# Side-chain changes in a minibinder against a CPF_0494 family protein

The target was an alternate signal-mediated exported protein of the CPF_0494 family, from Eubacteriales.

Target sequence: MKYIPKRNFRYRVFLPLLALLALLGTGGTYAWKQWNLSVVNELKSHTTETEITEKFDQGSYTEATKTKEVSFKNTGSSSVFLRMSYEEYWTKQDGTEEIYLSNTVNNKDVAVKNWTGGFKPGSGSKDWWYGGDGWYYYTKVLASQGSTPKVLASVTFPDYLNPAYTDYQGADYTLYFKSEVVQLSDGPGTLNSAEVNADATSTLFGMKAAVDGQGNVTWSKPDTN

Starting minibinder: MELLNERDEPAILNVIRGGEVEEYRGTVTIFEYRDWVMARSEDDRRRFAIPRYELKDGPTFAWASEIDEDGYVDPSSPPVLLHIKRL

The predicted pose of the binder on its target:
Amino acid sequence: MKYIPKRNFRYRVFLPLLALLALLGTGGTYAWKQWNLSVVNELKSHTTETEITEKFDQGSYTEATKTKEVSFKNTGSSSVFLRMSYEEYWTKQDGTEEIYLSNTVNNKDVAVKNWTGGFKPGSGSKDWWYGGDGWYYYTKVLASQGSTPKVLASVTFPDYLNPAYTDYQGADYTLYFKSEVVQLSDGPGTLNSAEVNADATSTLFGMKAAVDGQGNVTWSKPDTN
Amino acid sequence: MELLNERDEPAILNVIRGGEVEEYRGTVTIFEYRDWVMARSEDDRRRFAIPRYELKDGPTFAWASEIDEDGYVDPSSPPVLLHIKRL
Repeated sequence: MKYIPKRNFRYRVFLPLLALLALLGTGGTYAWKQWNLSVVNELKSHTTETEITEKFDQGSYTEATKTKEVSFKNTGSSSVFLRMSYEEYWTKQDGTEEIYLSNTVNNKDVAVKNWTGGFKPGSGSKDWWYGGDGWYYYTKVLASQGSTPKVLASVTFPDYLNPAYTDYQGADYTLYFKSEVVQLSDGPGTLNSAEVNADATSTLFGMKAAVDGQGNVTWSKPDTN
Repeated sequence: MELLNERDEPAILNVIRGGEVEEYRGTVTIFEYRDWVMARSEDDRRRFAIPRYELKDGPTFAWASEIDEDGYVDPSSPPVLLHIKRL
């Protein structure tokens, strides 16, 4: 028996669960607890996934900047809180094997992402709060069918013959974006919606959302109690 | 019947974080009646939680959360892109 399965997926949920028990009494049914959580939240889902793949081949004898515009759309029926992240890697066929390479050589990117003015990796920006956790938290409520501003404008690939990047010749670059959403509570009992939203995002994202009257979202780390 | 609650499958794991790629031999543990699976390195020093719906029959890219040494997943922990090739 592995020690991990019984403990590892207890997200830090004791605060929202305790609040639900206080509202419903300590003898609430297991089904009621699950139902109440689903009323204030949708299941986590991707809003968008964007995979960008570019071949690095002999045709690129100078640096080349390729337009790659990325934003995140809420295709659901409800307003959401959104966080996103990205990862990148190179793949290269070696015989029958596919090998994976990092996008970093000597602390420099091989493919250089040209981000928009609304997004800055590793720090906060106007449109995105950086949690320090590798996630970027959208600073507005995202309405149904709404899209975020673009985060990426283009990618610049090095000169193919640059000797620093010989290992990347013939490889494909992939840039993979992921988003996660939490449904904003705005239903019956809206007097408590601020607490419900903060509890839901604390439970599912590990970060607390506070929404103002204009739909701006302030993110913070939850209390550790 | 403890064995009915989990199954281990050998796998190759490529851990992608911050643009860095590290390869491990390891396992994917599938738990009956749970909505998540675990991927771990053979030395058990890297462990990852993955939503079960992201695990596919073939090679799988999945966003994962690293499991700490106490066995917990912090939802605010750094995300990891994991490539899983089940053997």

All structures and binding outcomes here were predicted by computer, and none was measured.

Round 1. Variant I67L, modelled against the target, showed a loss in predicted affinity relative to the starting design. Binder I67 lay in a loop and only grazed target F9, yet with leucine there the binder could not be placed reliably. So slight a contact did not explain the loss, and isoleucine stayed.

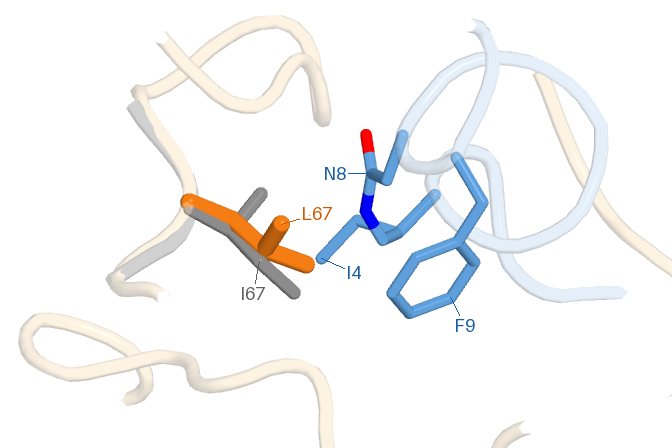
I67L laid onto the earlier design's pose, with the old side chain in gray, the new one in orange and target I4, N8 and F9 in blue. Dashes in these pictures mark polar contacts in a single prediction; the text goes by what most predictions agree on, which may be fewer bonds.

Round 2. As a result of I16R, predicted affinity fell sharply. I16, on the binder's first strand, had rested against target E87 and Y89, whereas the arginine variant had no dependable binding mode. A nearby glutamate might seem to invite arginine, but this spot probably needed compact, nonpolar packing against the tyrosine ring and the glutamate's carbon chain.

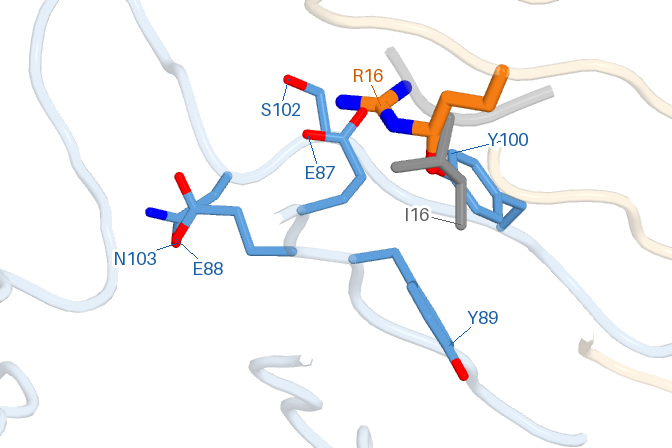
I16R among target E87, Y89, Y100 and their neighbours.

Round 3. If I had to sum up the prediction for E54F, it would be much worse. Binder E54 had reached from a loop to form a salt bridge with target K178. Phenylalanine could not supply that charge pairing, which may be why the modelled complex became uncertain.

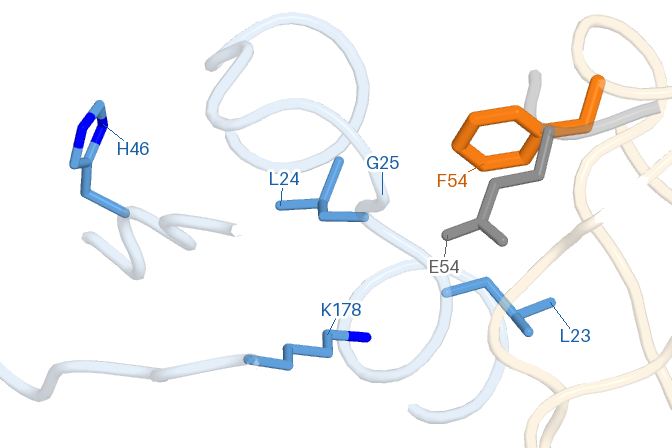
E54F with target L23, L24, H46 and K178.

Round 4. The modelled interface after G19D was plausibly far less stable. In the loop between the binder's first two strands, the G19 backbone had hydrogen-bonded to target E87 and to the backbone of target N103. Aspartate left no trustworthy arrangement to inspect. I suspect that a side chain crowded this close approach or disfavoured a loop shape that glycine adopts easily.

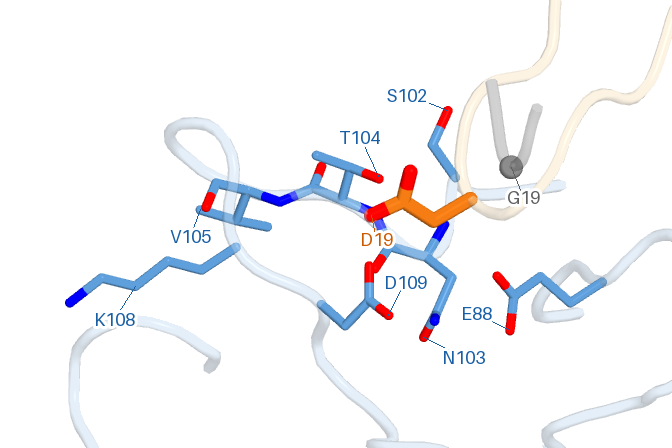
G19D laid onto the earlier design's pose, near target E88, S102, N103 and T104.

Round 5. Variant L81W showed a large loss in predicted affinity. L81, on the binder's sixth strand, had nestled against target E87, Y89 and Y176. With tryptophan the binder found no convincing fit, perhaps because the rigid indole was too large for that space. The starting design remained the running best.

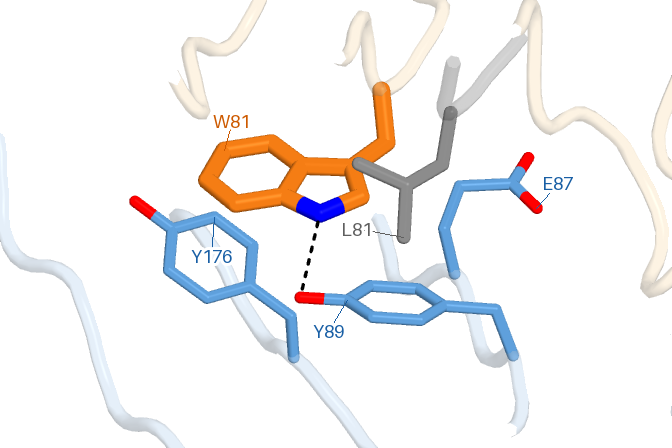
L81W beside target E87, Y89 and Y176.

Round 6. As a result of F61L, predicted affinity rose greatly, and this variant became the running best. On the binder's fifth strand, F61 had touched target Y89, Y100 and Y176, while leucine kept only Y89. The binder moved, however: its I16 now also lay against target Y100, its E20 hydrogen-bonded to target T104, and its S76 made a backbone-to-backbone hydrogen bond with target F205. My reading is that the smaller side chain let the surrounding surfaces settle together, more than repaying its own lost contacts.

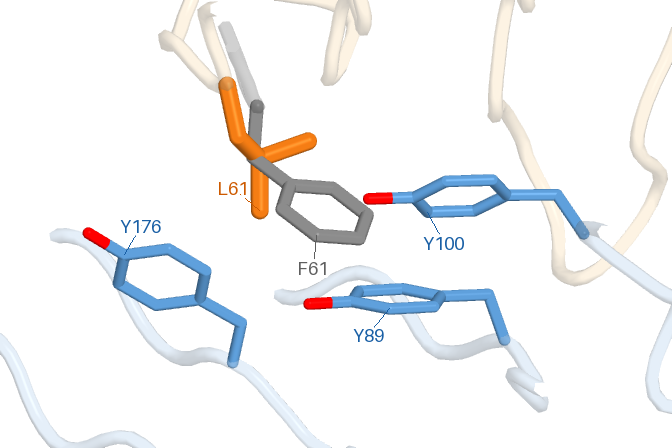
F61L beside target Y89, Y100 and Y176.

Round 7. In a word, the prediction for Y72M was neutral. Neither tyrosine nor methionine held a lasting target contact from this binder loop. The binder shifted and brought its E54 near the like-charged target E49, with no evident net cost. The running best kept its tyrosine.

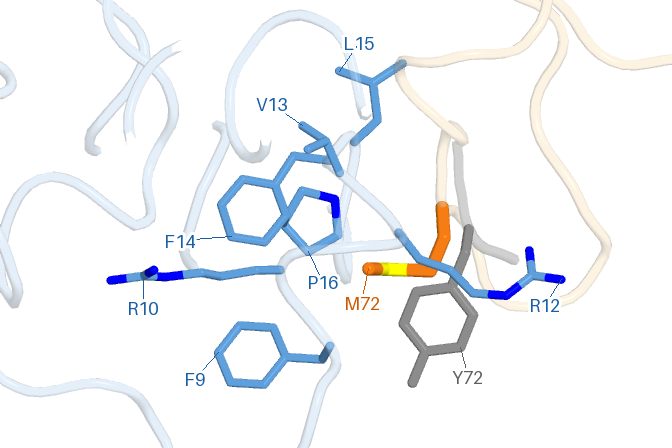
Y72M with the target stretch from F9 to P16, including R12 and V13.

Round 8. The modelled interface after P75V was plausibly less stable. Binder P75 had leaned on target Y11 and F205 while its backbone hydrogen-bonded to target R83. Valine only brushed the target around R83 and F205, and as the binder moved, its S76 lost both the backbone bond to target F205 and the contact with target G206. Proline's ring probably held this loop in a useful shape.

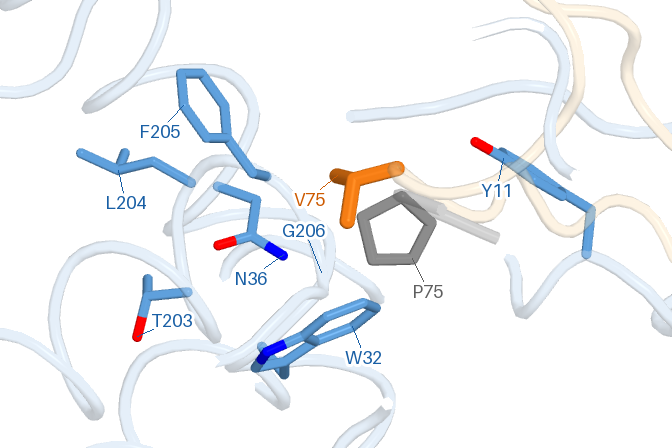
P75V near target Y11, T203, L204, F205 and G206.

Round 9. Variant G19L, set against the running best, showed a large loss in predicted affinity. The glycine's backbone bonds to target E87 and N103 gave way to a complex too uncertain to interpret. A nonpolar side chain had now failed like the acidic one, which pointed to space or backbone geometry more than charge.

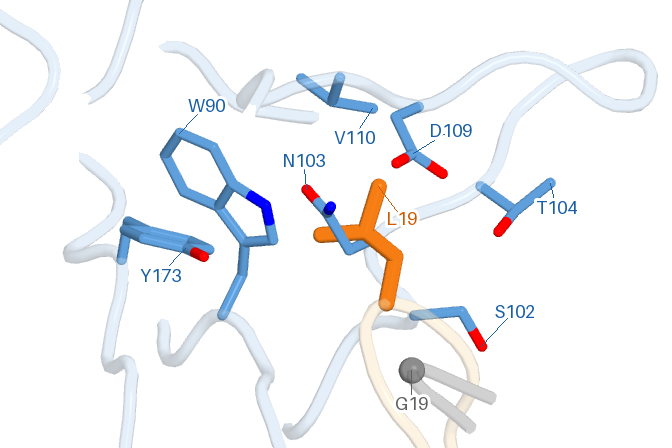
G19L laid onto the earlier design's pose, near target W90, S102, N103 and T104.

Round 10. With V73P, predicted affinity held. Valine in this binder loop had skimmed target Y11, and proline skimmed target L37 instead. In the shifted complex, binder P79 gained contact with target G134, while binder P75 and S76 lost contacts at target F205 and G206. These changes apparently evened out, and the mutation was not carried forward.

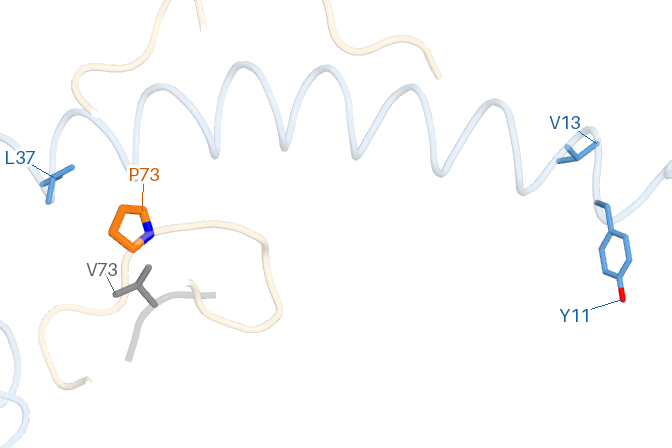
V73P with target Y11, V13 and L37.

Round 11. Summed up briefly, the prediction for W63L was much worse. W63, on the binder's fifth strand, had spread across target Y86, E87, Y176 and K178, whereas leucine reached only target W135 and K178. The binder moved, its E20 let go of target T104, its S76 left target F205 and G206, and its E54 approached the like-charged target E49. Unlike nearby position 61, this site seemed to need a broad aromatic surface.

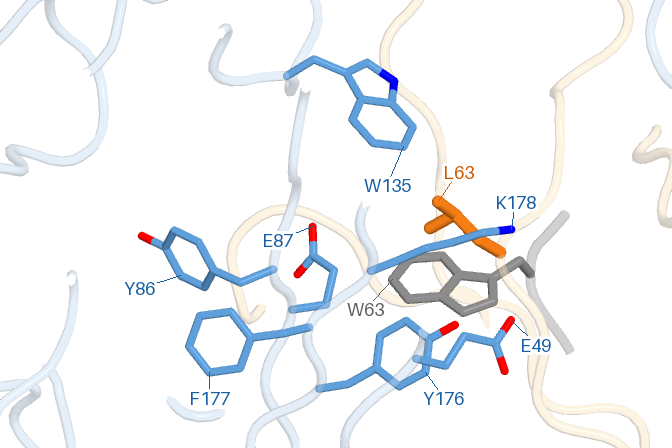
W63L among target Y86, E87, W135, Y176 and K178.

Round 12. The modelled interface after S77W was plausibly as stable as before. This binder loop residue hydrogen-bonded to target W135 through its backbone, and the bond survived both the substitution and a shift in the binder's position. The large ring brought no apparent benefit, so serine stayed.

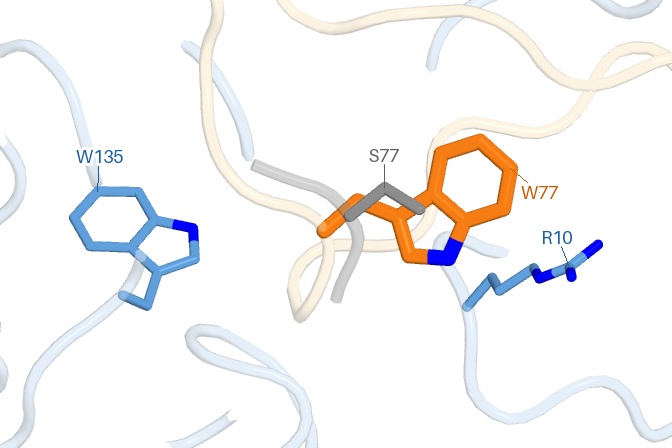
S77W with target R10 and W135.

Round 13. Variant V21L showed a large loss in predicted affinity. V21, on the binder's second strand, had lain against target Y100, L101 and S102, with a backbone hydrogen bond to S102. Leucine kept only the Y100 and L101 contacts. The displaced binder also lost the bonds from its G19 to target N103 and from its E20 to target S102 and T104, and a new salt bridge from binder R25 to target E97 did not compensate. The longer side chain probably pried this hydrogen-bonded stretch away.

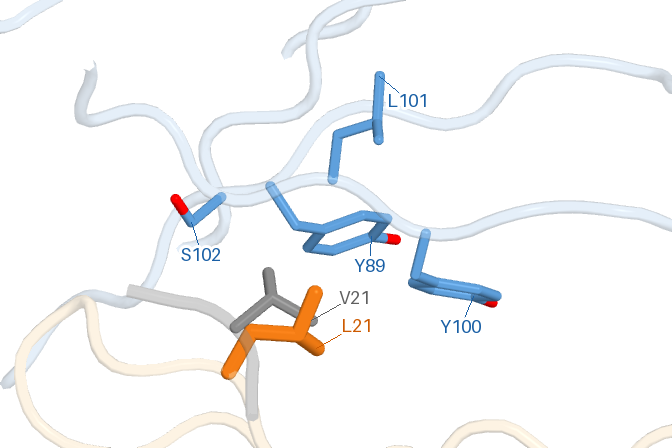
V21L beside target Y89, Y100, L101 and S102.

Round 14. As a result of L81T, predicted affinity dropped steeply. Binder L81 had fitted against target E87, Y89 and Y176, but the threonine variant could not be positioned with any certainty. Since a smaller, polar residue and the bulky tryptophan had both failed, the site appeared to call for a medium-sized hydrophobic side chain.

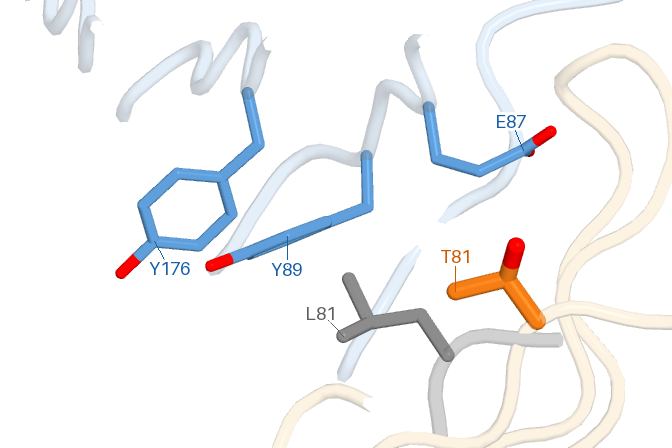
L81T beside target E87, Y89 and Y176.

Round 15. If I had to sum up the prediction for V21Y, it would be far worse. Where binder V21 had sat closely along target Y100, L101 and S102, tyrosine yielded no reliable complex. Together with the leucine result, this suggested little room for anything larger than valine, whose branched shape also suits a strand.

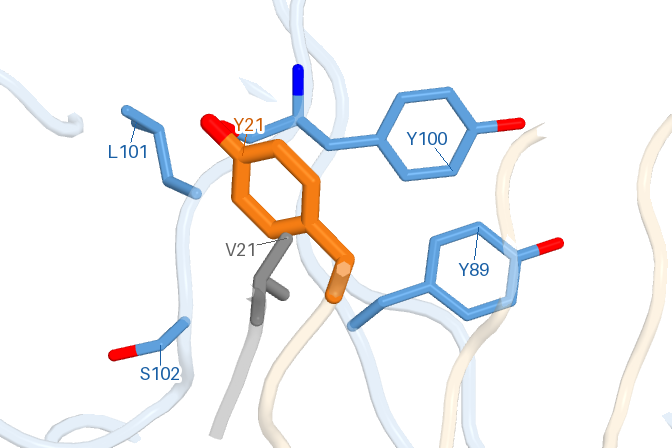
V21Y beside target Y89, Y100, L101 and S102.

Round 16. The modelled interface after S77A was plausibly no more or less stable, and the running best was unchanged. The binder shifted, but its backbone bond to target W135 again persisted. Serine, tryptophan and alanine all fared alike, as one would expect if the main chain did the work.

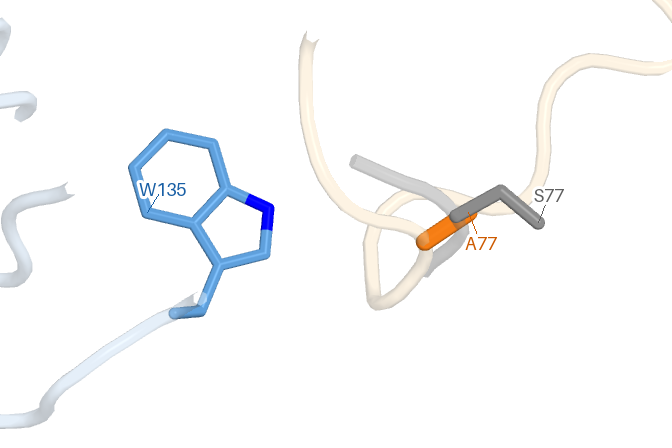
S77A next to target W135.

Round 17. Variant M38V showed a gain in predicted affinity and joined F61L in the running best. Neither methionine nor valine made a persistent target contact from this site on the binder's third strand. The binder repositioned so that its R25 formed a salt bridge with target E97, although its E23 also came near that same negative charge. The benefit was presumably indirect, perhaps through valine's preference for strands, but the contacts did not settle the cause.

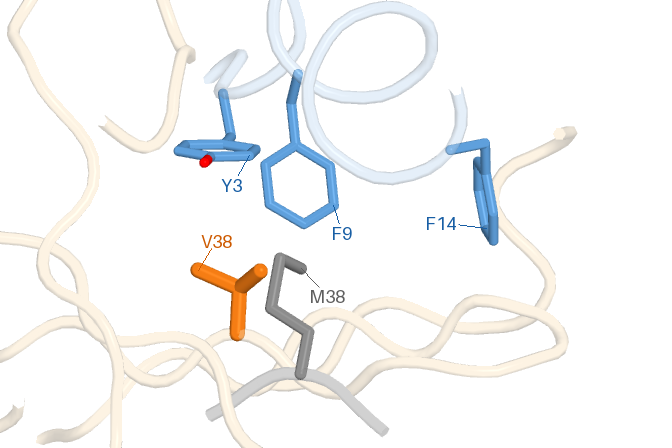
M38V with target Y3, F9 and F14.

Round 18. As a result of G19Q, predicted affinity decreased greatly. Glutamine kept the backbone bond to target E87 and added contact with target E88, but lost the bond to target N103. The binder shifted, and although its P79 gained contact with target S85, its E20 lost the bonds to target S102 and T104 and its V21 the bond to target S102. Making room for a side chain apparently disrupted the adjoining hydrogen bonds, so glycine stayed.

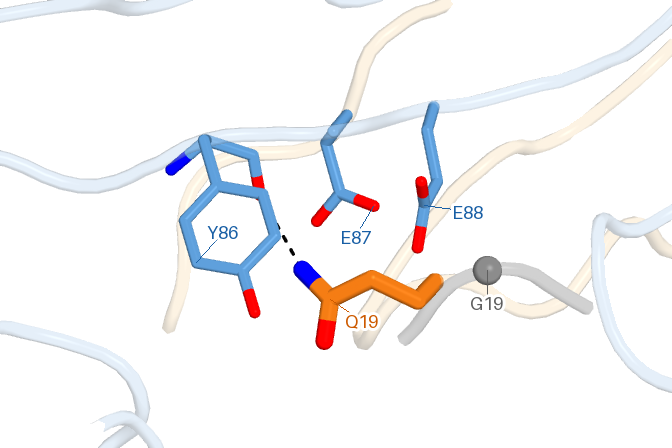
G19Q beside target Y86, E87 and E88.

The best design overall was F61L/M38V, whose predicted binding was far better than that of the start.

Final sequence: MELLNERDEPAILNVIRGGEVEEYRGTVTIFEYRDWVVARSEDDRRRFAIPRYELKDGPTLAWASEIDEDGYVDPSSPPVLLHIKRL

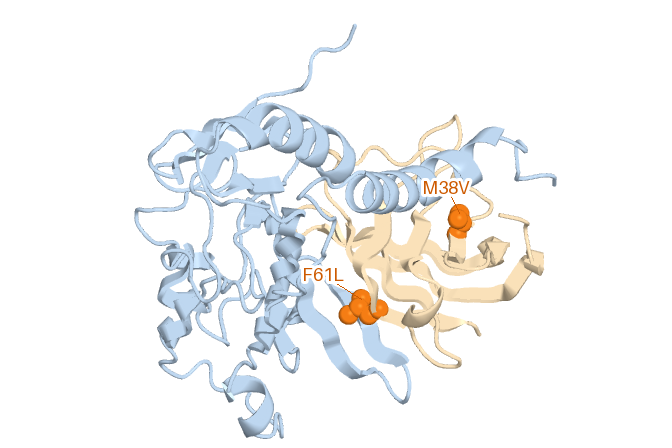
The whole final complex, with the target in pale blue, the binder in pale orange and the F61L/M38V side chains as orange spheres.

Taken together, the predictions favored a binder with closely fitted hydrophobic side chains over the target strands carrying E87, Y89, Y100, Y176 and K178. On the binder, that meant isoleucine at 16, a broad tryptophan at 63 and leucine at both 61 and 81. Size had to be judged site by site, since replacing an aromatic ring with leucine helped greatly at 61 and hurt greatly at 63.

They also favored a close, hydrogen-bonded approach to target S102, N103 and T104, made by binder G19, E20 and V21. Glycine at 19 and the compact valine at 21 far outperformed every replacement tried. Elsewhere on the binder, proline was preferred at 75, beside target R83 and F205, and valine at 38, apparently for indirect reasons. Glutamate did far better than phenylalanine at 54, although its salt bridge was not among the final contacts.

The changes to avoid in the binder, by these predictions, were a side chain at 19, extra bulk at 21, a long charged residue at 16, loss of the ring at 63, and either a bulky or a small polar residue at 81. Leucine at 67 was also disfavoured, for no clear reason. Binder loop positions 72, 73 and 77 tolerated the mutations tried, but none of those raised predicted affinity.